Nanobody mutants against a DUF4390 domain-containing protein

The target is a DUF4390 domain-containing protein from Pseudomonadota: MKWRKFIRMFFISLLSAACLHVASTQVYGSIQVRSFKLAAVDDGFSVSIDSTIELNPTLVQALEKGVVLYFVNKFTLVEPRWYWLDKEVARIKTRTGLRYHALTRRYILSDNTFSRNYSTLKDALVALQQLRDHPLTIYHELKPNVQYHATLRLWLDLTRMPKPFQVEALGSSAWNLSSDRLEWQMTLPTSGQSFHISGEE

The starting nanobody, numbered sequentially rather than by an antibody scheme: EVQLVESGGGVVQPGGSLRLSCAASGFTYDDDKMYWYRQAAGIERELIATISDVGLEYYVDSVKGRFTISRDNSENTMYLQMNSLRAEDTGLYYCARESAFSSYPGYWGQGTLVTVSS

Predicted starting complex, target first:
């Protein structure tokens, strides 16, 4: 009788682990922030962001059919003030299109100013995952002894997709690619210093 | 490809009110920051108010408490309610919208004239 109860509990645990393993083998895309750096530079601040972007097969197929995938990086600094007067003092927003050009068999990353091409999707994704030394857009004087509210989010923007794919996207979470919205408090670094968040701590 | 059209400018007496509208056409993003600028004769165009994509408002001191910025993404329109108008508020009022690719104003309207005179 104790042996039958032990075996039943063992099988229940084994079935639960098997279900978890099957669920964990489902192919999902992801965006994860790996690190964030804000550095003091001569005329302001620069931002560097490292991320990991994993495309699922649905997105890879769309890309190879000529759909452009737009990826957004957004970072903001808000000066907390009396309740209703919080002030956004600085931001970065970038939007990068990833596409596949079938005639040349090249992956292209582009914005409105330039484009770069890559022979493999992996190399294009490595480049897409790195924002390096991007200037911070400053709207108002940044004060050295103020604790700012910082927000960072990265996502796949669906708004420019062709309409047939927009309809497909409504029915599938495969198109819902977003990092967590990271929020923290920070003071600005002084000359020659930087603020850093890493996923390794 | 994005076009901004201001409306609601006109002539008003000191102490009066006007409501400006900025209608956007073409392809826009809900994540865009939006701006009101004004330009008086002989002066550089100055920022007077902003509204972020999450509704955070900013006003320069000269208009704070008198002007109210708002946005309606469902109608793709931004507004500026101007109360207690003064002669120094006379000028050409421009709306602007954040570029899809950077955090600076990338799209501009043609302006609407506001004249405050007694």
């Amino acid at each position: 009788m104790k042996w039958r109860k032990f075996i039943r509990m063992f099988f229940i645990s084994l079935l639960s682990a098997a279900c978890l393993h099957v669920a964990s083998t489902q192919v999902y895309g992801s965006i994860q922030v790996r690190s964030f750096k804000l550095a003091a530079v001569d005329d302001g601040f620069s931002v560097s962001i490292d991320s990991t972007i994993e495309l699922n097969p649905t997105l890879v197929q769309a890309l190879e059919k000529g759909v452009v995938l737009y990826f957004v990086n957004k970072f903001t600094l808000v000066e907390p003030r009396w309740y209703w007067l919080d002030k956004e003092v600085a931001r970065i927003k970038t939007r990068t299109g990833l596409r596949y050009h079938a005639l040349t068999r090249r992956y292209i990353l582009s914005d409105n100013t330039f484009s770069r091409n890559y022979s493999t999707l992996k190399d294009a994704l490595v480049a897409l995952q790195q924002l390096r030394d991007h200037p911070l857009t400053i709207y108002h004087e940044l004060k050295p002894n103020v604790q700012y509210h910082a927000t960072l989010r990265l996502w796949l923007d669906l708004t420019r997709m062709p309409k047939p794919f927009q309809v497909e996207a409504l029915g599938s979470s495969a198109w819902n690619l977003s990092s967590d919205r990271l929020e923290w408090q920070m003071t600005l670094p002084t000359s020659g210093q930087s603020f850093h968040i890493s996923g390794e701590e | 490809e994005v076009q901004l059209v201001e409306s609601g400018g006109g002539v008003v007496q000191p102490g009066g009110s006007l409501r400006l509208s900025c209608a956007a056409s073409g392809f826009t993003y809900d994540d865009d920051k939006m701006y009101w600028y004004r330009q008086a004769a002989g002066i550089e165009r100055e920022l007077i108010a902003t509204i972020s994509d999450v509704g955070l408002e900013y006003y320069v001191d000269s208009v704070k408490g008198r002007f109210t910025i708002s946005r309606d993404n469902s109608e793709n329109t931004m507004y500026l309610q101007m109360n207690s108008l003064r002669a120094e508020d006379t000028g050409l009022y421009y709306c602007a919208r954040e570029s899809a690719f950077s955090s600076y104003p990338g799209y501009w309207g043609q302006g609407t004239l506001v004249t405050v005179s007694s």

All structures and binding effects described here are predicted by computation, not measured in a laboratory.

The first mutant, F101I, edits the binder's CDR3 loop, where Phe101 rests against target Asp111 and Asn112. Going by predicted binding, keep or toss?

Result: Toss; predicted binding worsens greatly, and the mutant has no reliable pose. The flat aromatic ring probably covers this target loop in a way that branched isoleucine cannot.

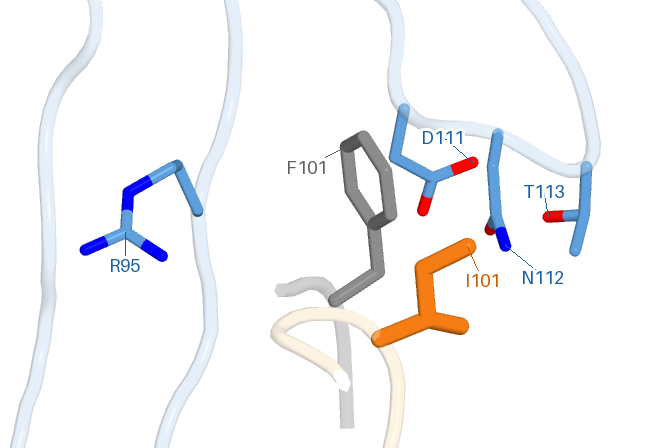
F101I on the parent pose, with the old side chain gray, the new one orange, and target Arg95, Asp111, Asn112 and Thr113 blue. In every panel, a dashed line is a polar contact in that particular model; the text follows the consensus of the predictions, so the two can differ.

Binder Tyr104, also in CDR3, lies against target Thr137. Does Y104Q compromise predicted binding relative to the parent sequence?

Result: No, it is a predicted improvement, and Y104Q joins the parent sequence. Gln104 only grazes Thr137, but binder Ser103 now hydrogen-bonds to that threonine and touches target Ile92, while losing a hydrogen bond to the backbone of target Lys93. Removing the ring may let the neighboring serine settle more favorably.

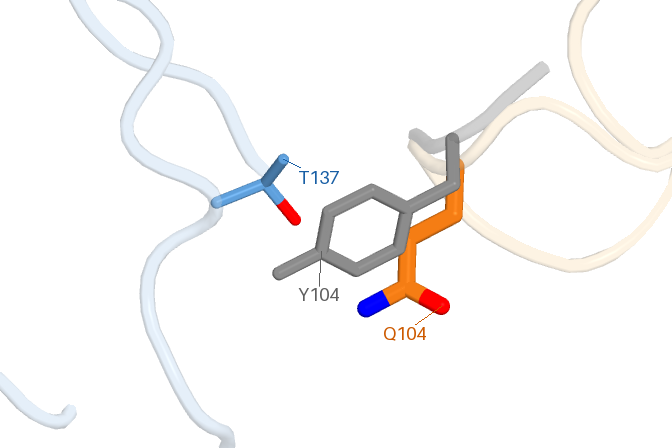
Y104Q beside target Thr137.

In CDR1, binder Lys33 forms a salt bridge with target Glu88 and leans on target Arg91 and Tyr139. In which direction does K33Y push predicted binding?

Result: Sharply downward, with no dependable model of the complex. Tyrosine cannot supply the positive charge that pairs with Glu88, and its ring may fit poorly where a flexible chain lay.

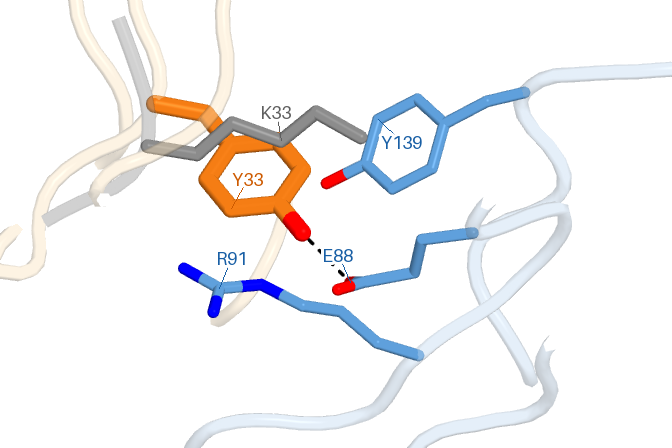
K33Y with target Glu88, Arg91 and Tyr139.

Binder Tyr58, in CDR2, contacts target Lys87 and His140. Can you tell whether Y58R damages the modelled interface?

Result: Yes, binding is expected to suffer badly, and the binder's placement becomes uncertain. A likely cause is repulsion between the long, positive arginine and Lys87.

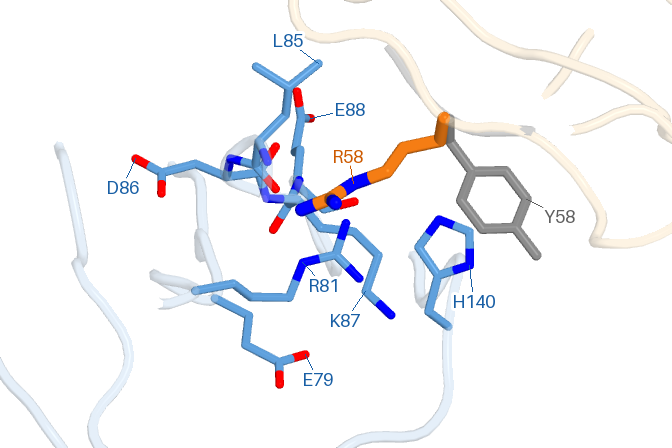
Y58R on the parent pose, near target Glu79, Arg81, Lys87, Glu88 and His140.

Binder Asp32, in CDR1, makes a salt bridge with target Lys93. For predicted binding, is D32W one to keep or toss?

Result: Toss; computed binding is far worse, and no trustworthy pose emerges. The edit removes one of the acidic groups around Lys93 and adds a large ring, and either change could be responsible.

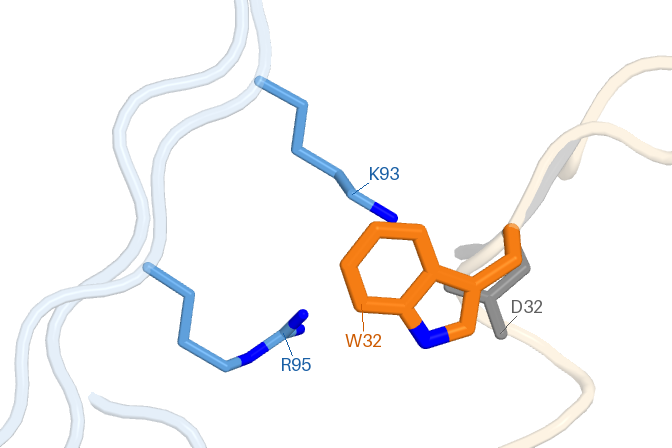
D32W on the parent pose, with target Lys93 and Arg95.

Binder Ser52, in CDR2, only brushes target Glu88 and Arg91. Does S52R compromise predicted binding relative to the parent sequence?

Result: Yes, severely, and the prediction settles on no clear arrangement. Arginine might seem a partner for Glu88, but it probably crowds the existing salt bridges and brings positive charge too near Arg91.

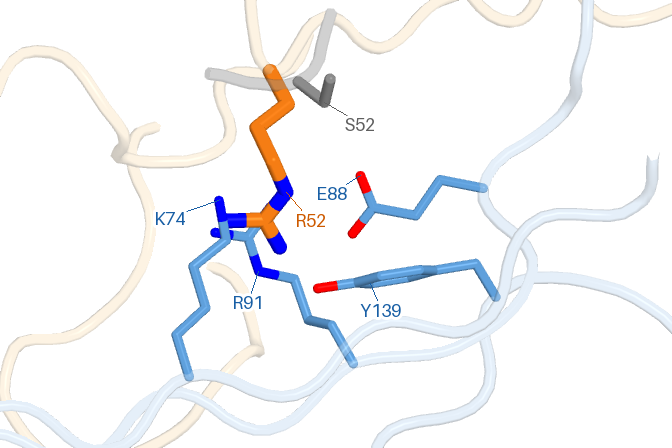
S52R on the parent pose, among target Lys74, Glu88, Arg91 and Tyr139.

Next door, binder Asp53 forms salt bridges with target Lys74 and Arg91, while sitting near the like charge of target Glu88. In which direction does D53N push predicted binding?

Result: Far downward, leaving no credible pose. Asparagine is about the size of aspartate but neutral, which suggests that attraction to the two basic residues outweighs any repulsion from Glu88.

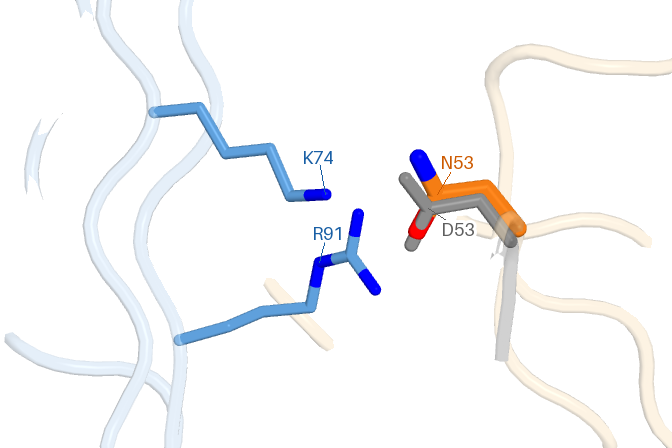
D53N on the parent pose, with target Lys74 and Arg91.

D53E lengthens the same binder side chain, the partner of target Lys74 and Arg91, by one carbon and retains its charge. Can you tell whether it damages the modelled interface?

Result: Yes, predicted binding suffers greatly, and the new contacts cannot be assigned reliably. Charge alone is apparently not enough: the carboxylate seems to need the shorter reach of aspartate.

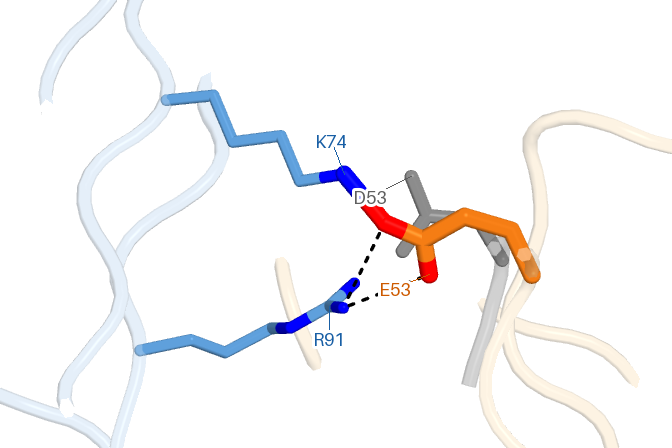
D53E with target Lys74 and Arg91.

In CDR3, binder Ala100 hydrogen-bonds through its backbone to target Arg95. On predicted binding, keep or toss A100G?

Result: Keep; predicted binding improves, and A100G enters the parent sequence. Gly100 retains the bond, which needs no side chain. Elsewhere, binder Tyr29 loses contact with target Thr159, binder Asp31 loses its backbone hydrogen bond to target Arg91, and binder Glu98 no longer packs against target Lys93. These losses do not explain the gain, though glycine may let the loop bend with less strain.

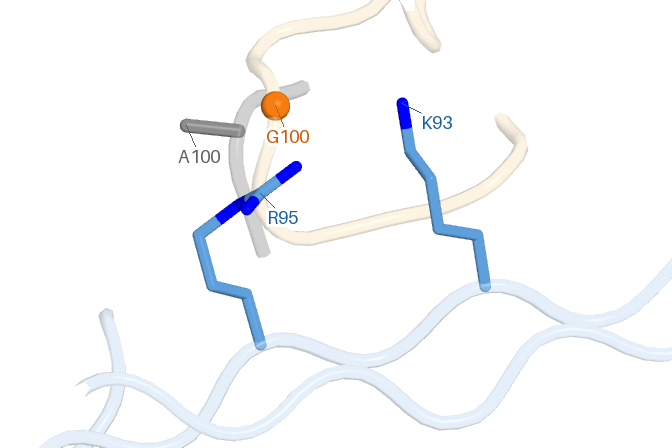
A100G with target Lys93 and Arg95.

Y58S puts a small polar side chain in place of the binder ring that touches target Lys87 and His140. Does it compromise predicted binding relative to the parent sequence?

Result: No, computed binding improves, and Y58S is carried forward. Ser58 still touches both residues and adds a hydrogen bond to His140. Binder Asp31 regains its backbone bond to target Arg91, and binder Tyr35 gains a hydrogen bond to target Tyr139. Taken with Y58R, this suggests that the ring is dispensable and that a short, neutral hydrogen-bonding group suits the site.

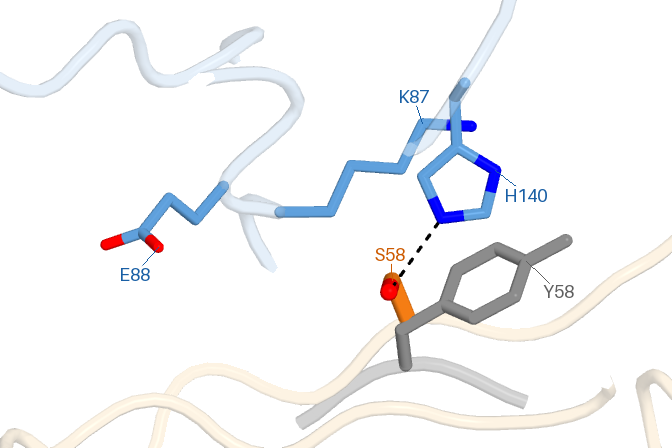
Y58S with target Lys87, Glu88 and His140.

Binder Tyr29, in CDR1, lies against target Arg95 and Arg160 and hydrogen-bonds to the latter. In which direction does Y29F push predicted binding?

Result: Steeply downward, and the modelled complex becomes uncertain. Only the hydroxyl is removed, so its hydrogen bonding probably matters in this charged patch, where a bare ring seems insufficient.

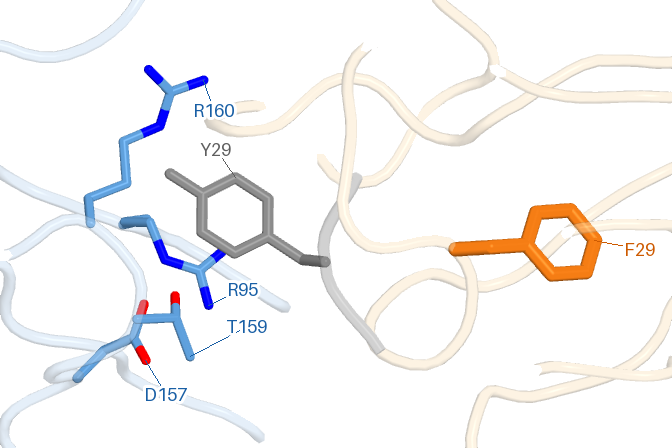
Y29F on the parent pose, among target Arg95, Asp157, Thr159 and Arg160.

Binder Asp31, also in CDR1, forms salt bridges with target Lys93 and Arg95, and its backbone hydrogen-bonds to target Arg91 and Lys93. Can you tell whether D31W damages the modelled interface?

Result: Yes, binding is expected to suffer heavily, with no convincing pose. Tryptophan cannot make either salt bridge, and its bulk may also push the binder's backbone away from this basic strand.

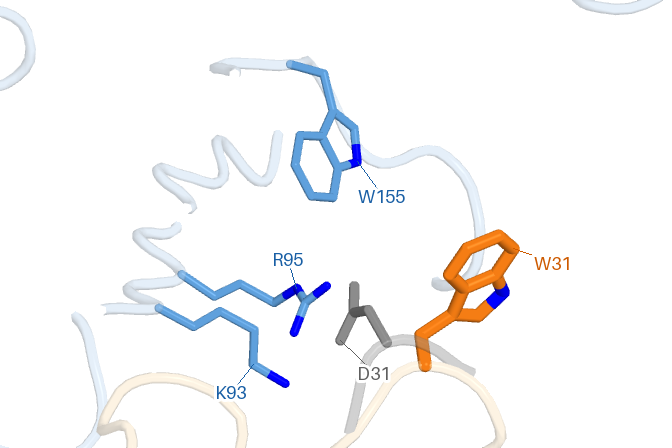
D31W on the parent pose, with target Lys93, Arg95 and Trp155.

D53Y places an aromatic ring where binder Asp53 pairs with target Lys74 and Arg91. As far as predicted binding goes, keep or toss?

Result: Toss; predicted binding is much worse, and the binder cannot be placed with any certainty. Aromatic rings can interact well with cations, but here that apparently cannot replace the salt bridges. Asparagine, glutamate and tyrosine together point to a need for both negative charge and short length.

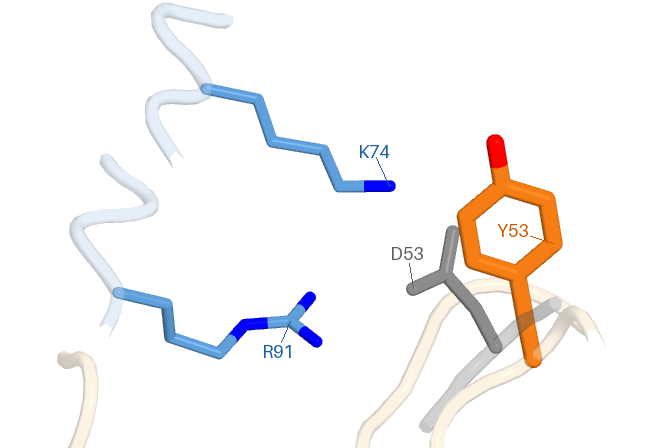
D53Y on the parent pose, with target Lys74 and Arg91.

Binder Tyr35, in CDR1, both presses against target Tyr139 and hydrogen-bonds to it. Does Y35N compromise predicted binding relative to the parent sequence?

Result: Yes, by a wide margin, and no well-defined pose is predicted. Asparagine can form hydrogen bonds, but it is probably too short to reach Tyr139 and lacks the ring's packing surface.

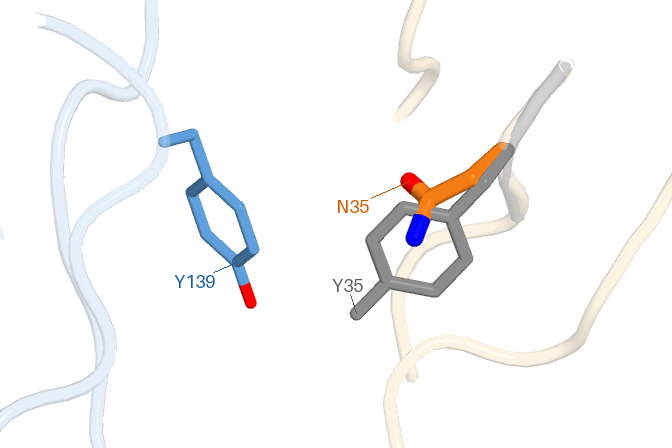
Y35N on the parent pose, beside target Tyr139.

S52T adds a methyl group to binder Ser52, which lightly touches target Glu88 and Arg91. In which direction does it push predicted binding?

Result: Downward, though the predicted drop is less drastic than with arginine. Thr52 packs against Glu88 and binder Gln104 against target Thr137, but binder Asp31 loses its backbone bond to Arg91. Two like-charge approaches also disappear, binder Lys33 to target Arg91 and binder Asp53 to target Glu88. These mixed changes give no clear explanation, but both edits at position 52 fit the idea that extra bulk disturbs the surrounding charged network.

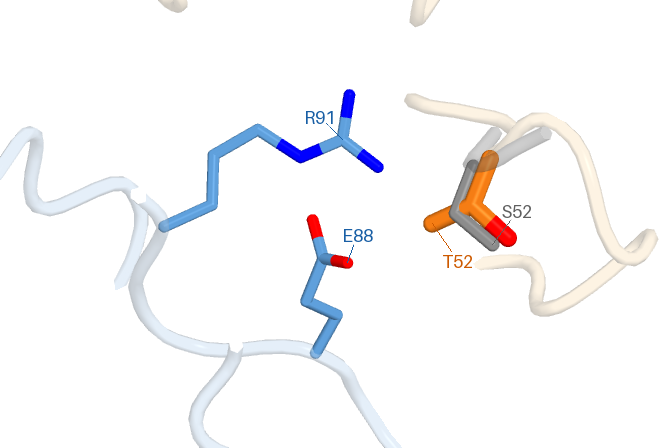
S52T with target Glu88 and Arg91.

The best design is Y58S+A100G+Y104Q, which has a confidently modelled interface and is predicted to bind far better than the starting nanobody: EVQLVESGGGVVQPGGSLRLSCAASGFTYDDDKMYWYRQAAGIERELIATISDVGLESYVDSVKGRFTISRDNSENTMYLQMNSLRAEDTGLYYCARESGFSSQPGYWGQGTLVTVSS

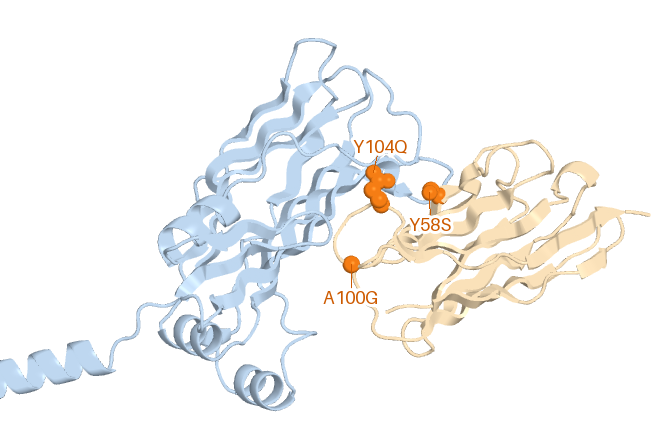
The whole final complex, with the target pale blue, the binder pale orange, and the side chains changed by Y58S+A100G+Y104Q as orange spheres.

Against this target, the predictions favor a binder that matches the charges on the exposed strands. Binder Asp31, Asp32, Asp53 and Glu98 meet the basic patch of target Lys74, Arg91, Lys93 and Arg95, although no mutant tests Glu98, and binder Lys33 pairs with target Glu88. Around these salt bridges, they favor aromatic binder residues: Tyr29 with its hydroxyl at target Arg160, Tyr35 at target Tyr139, and Phe101 over target Asp111 and Asn112.

Elsewhere on the binder, the predictions prefer modest, uncharged residues: serine at 52 and 58, glycine at 100, and glutamine at 104 beside the hydrogen-bonding Ser103. They argue against replacing salt-bridging residues with rings, neutralizing or lengthening Asp53, placing arginine at 52 or 58, and trimming the aromatic side chains at 29, 35 and 101.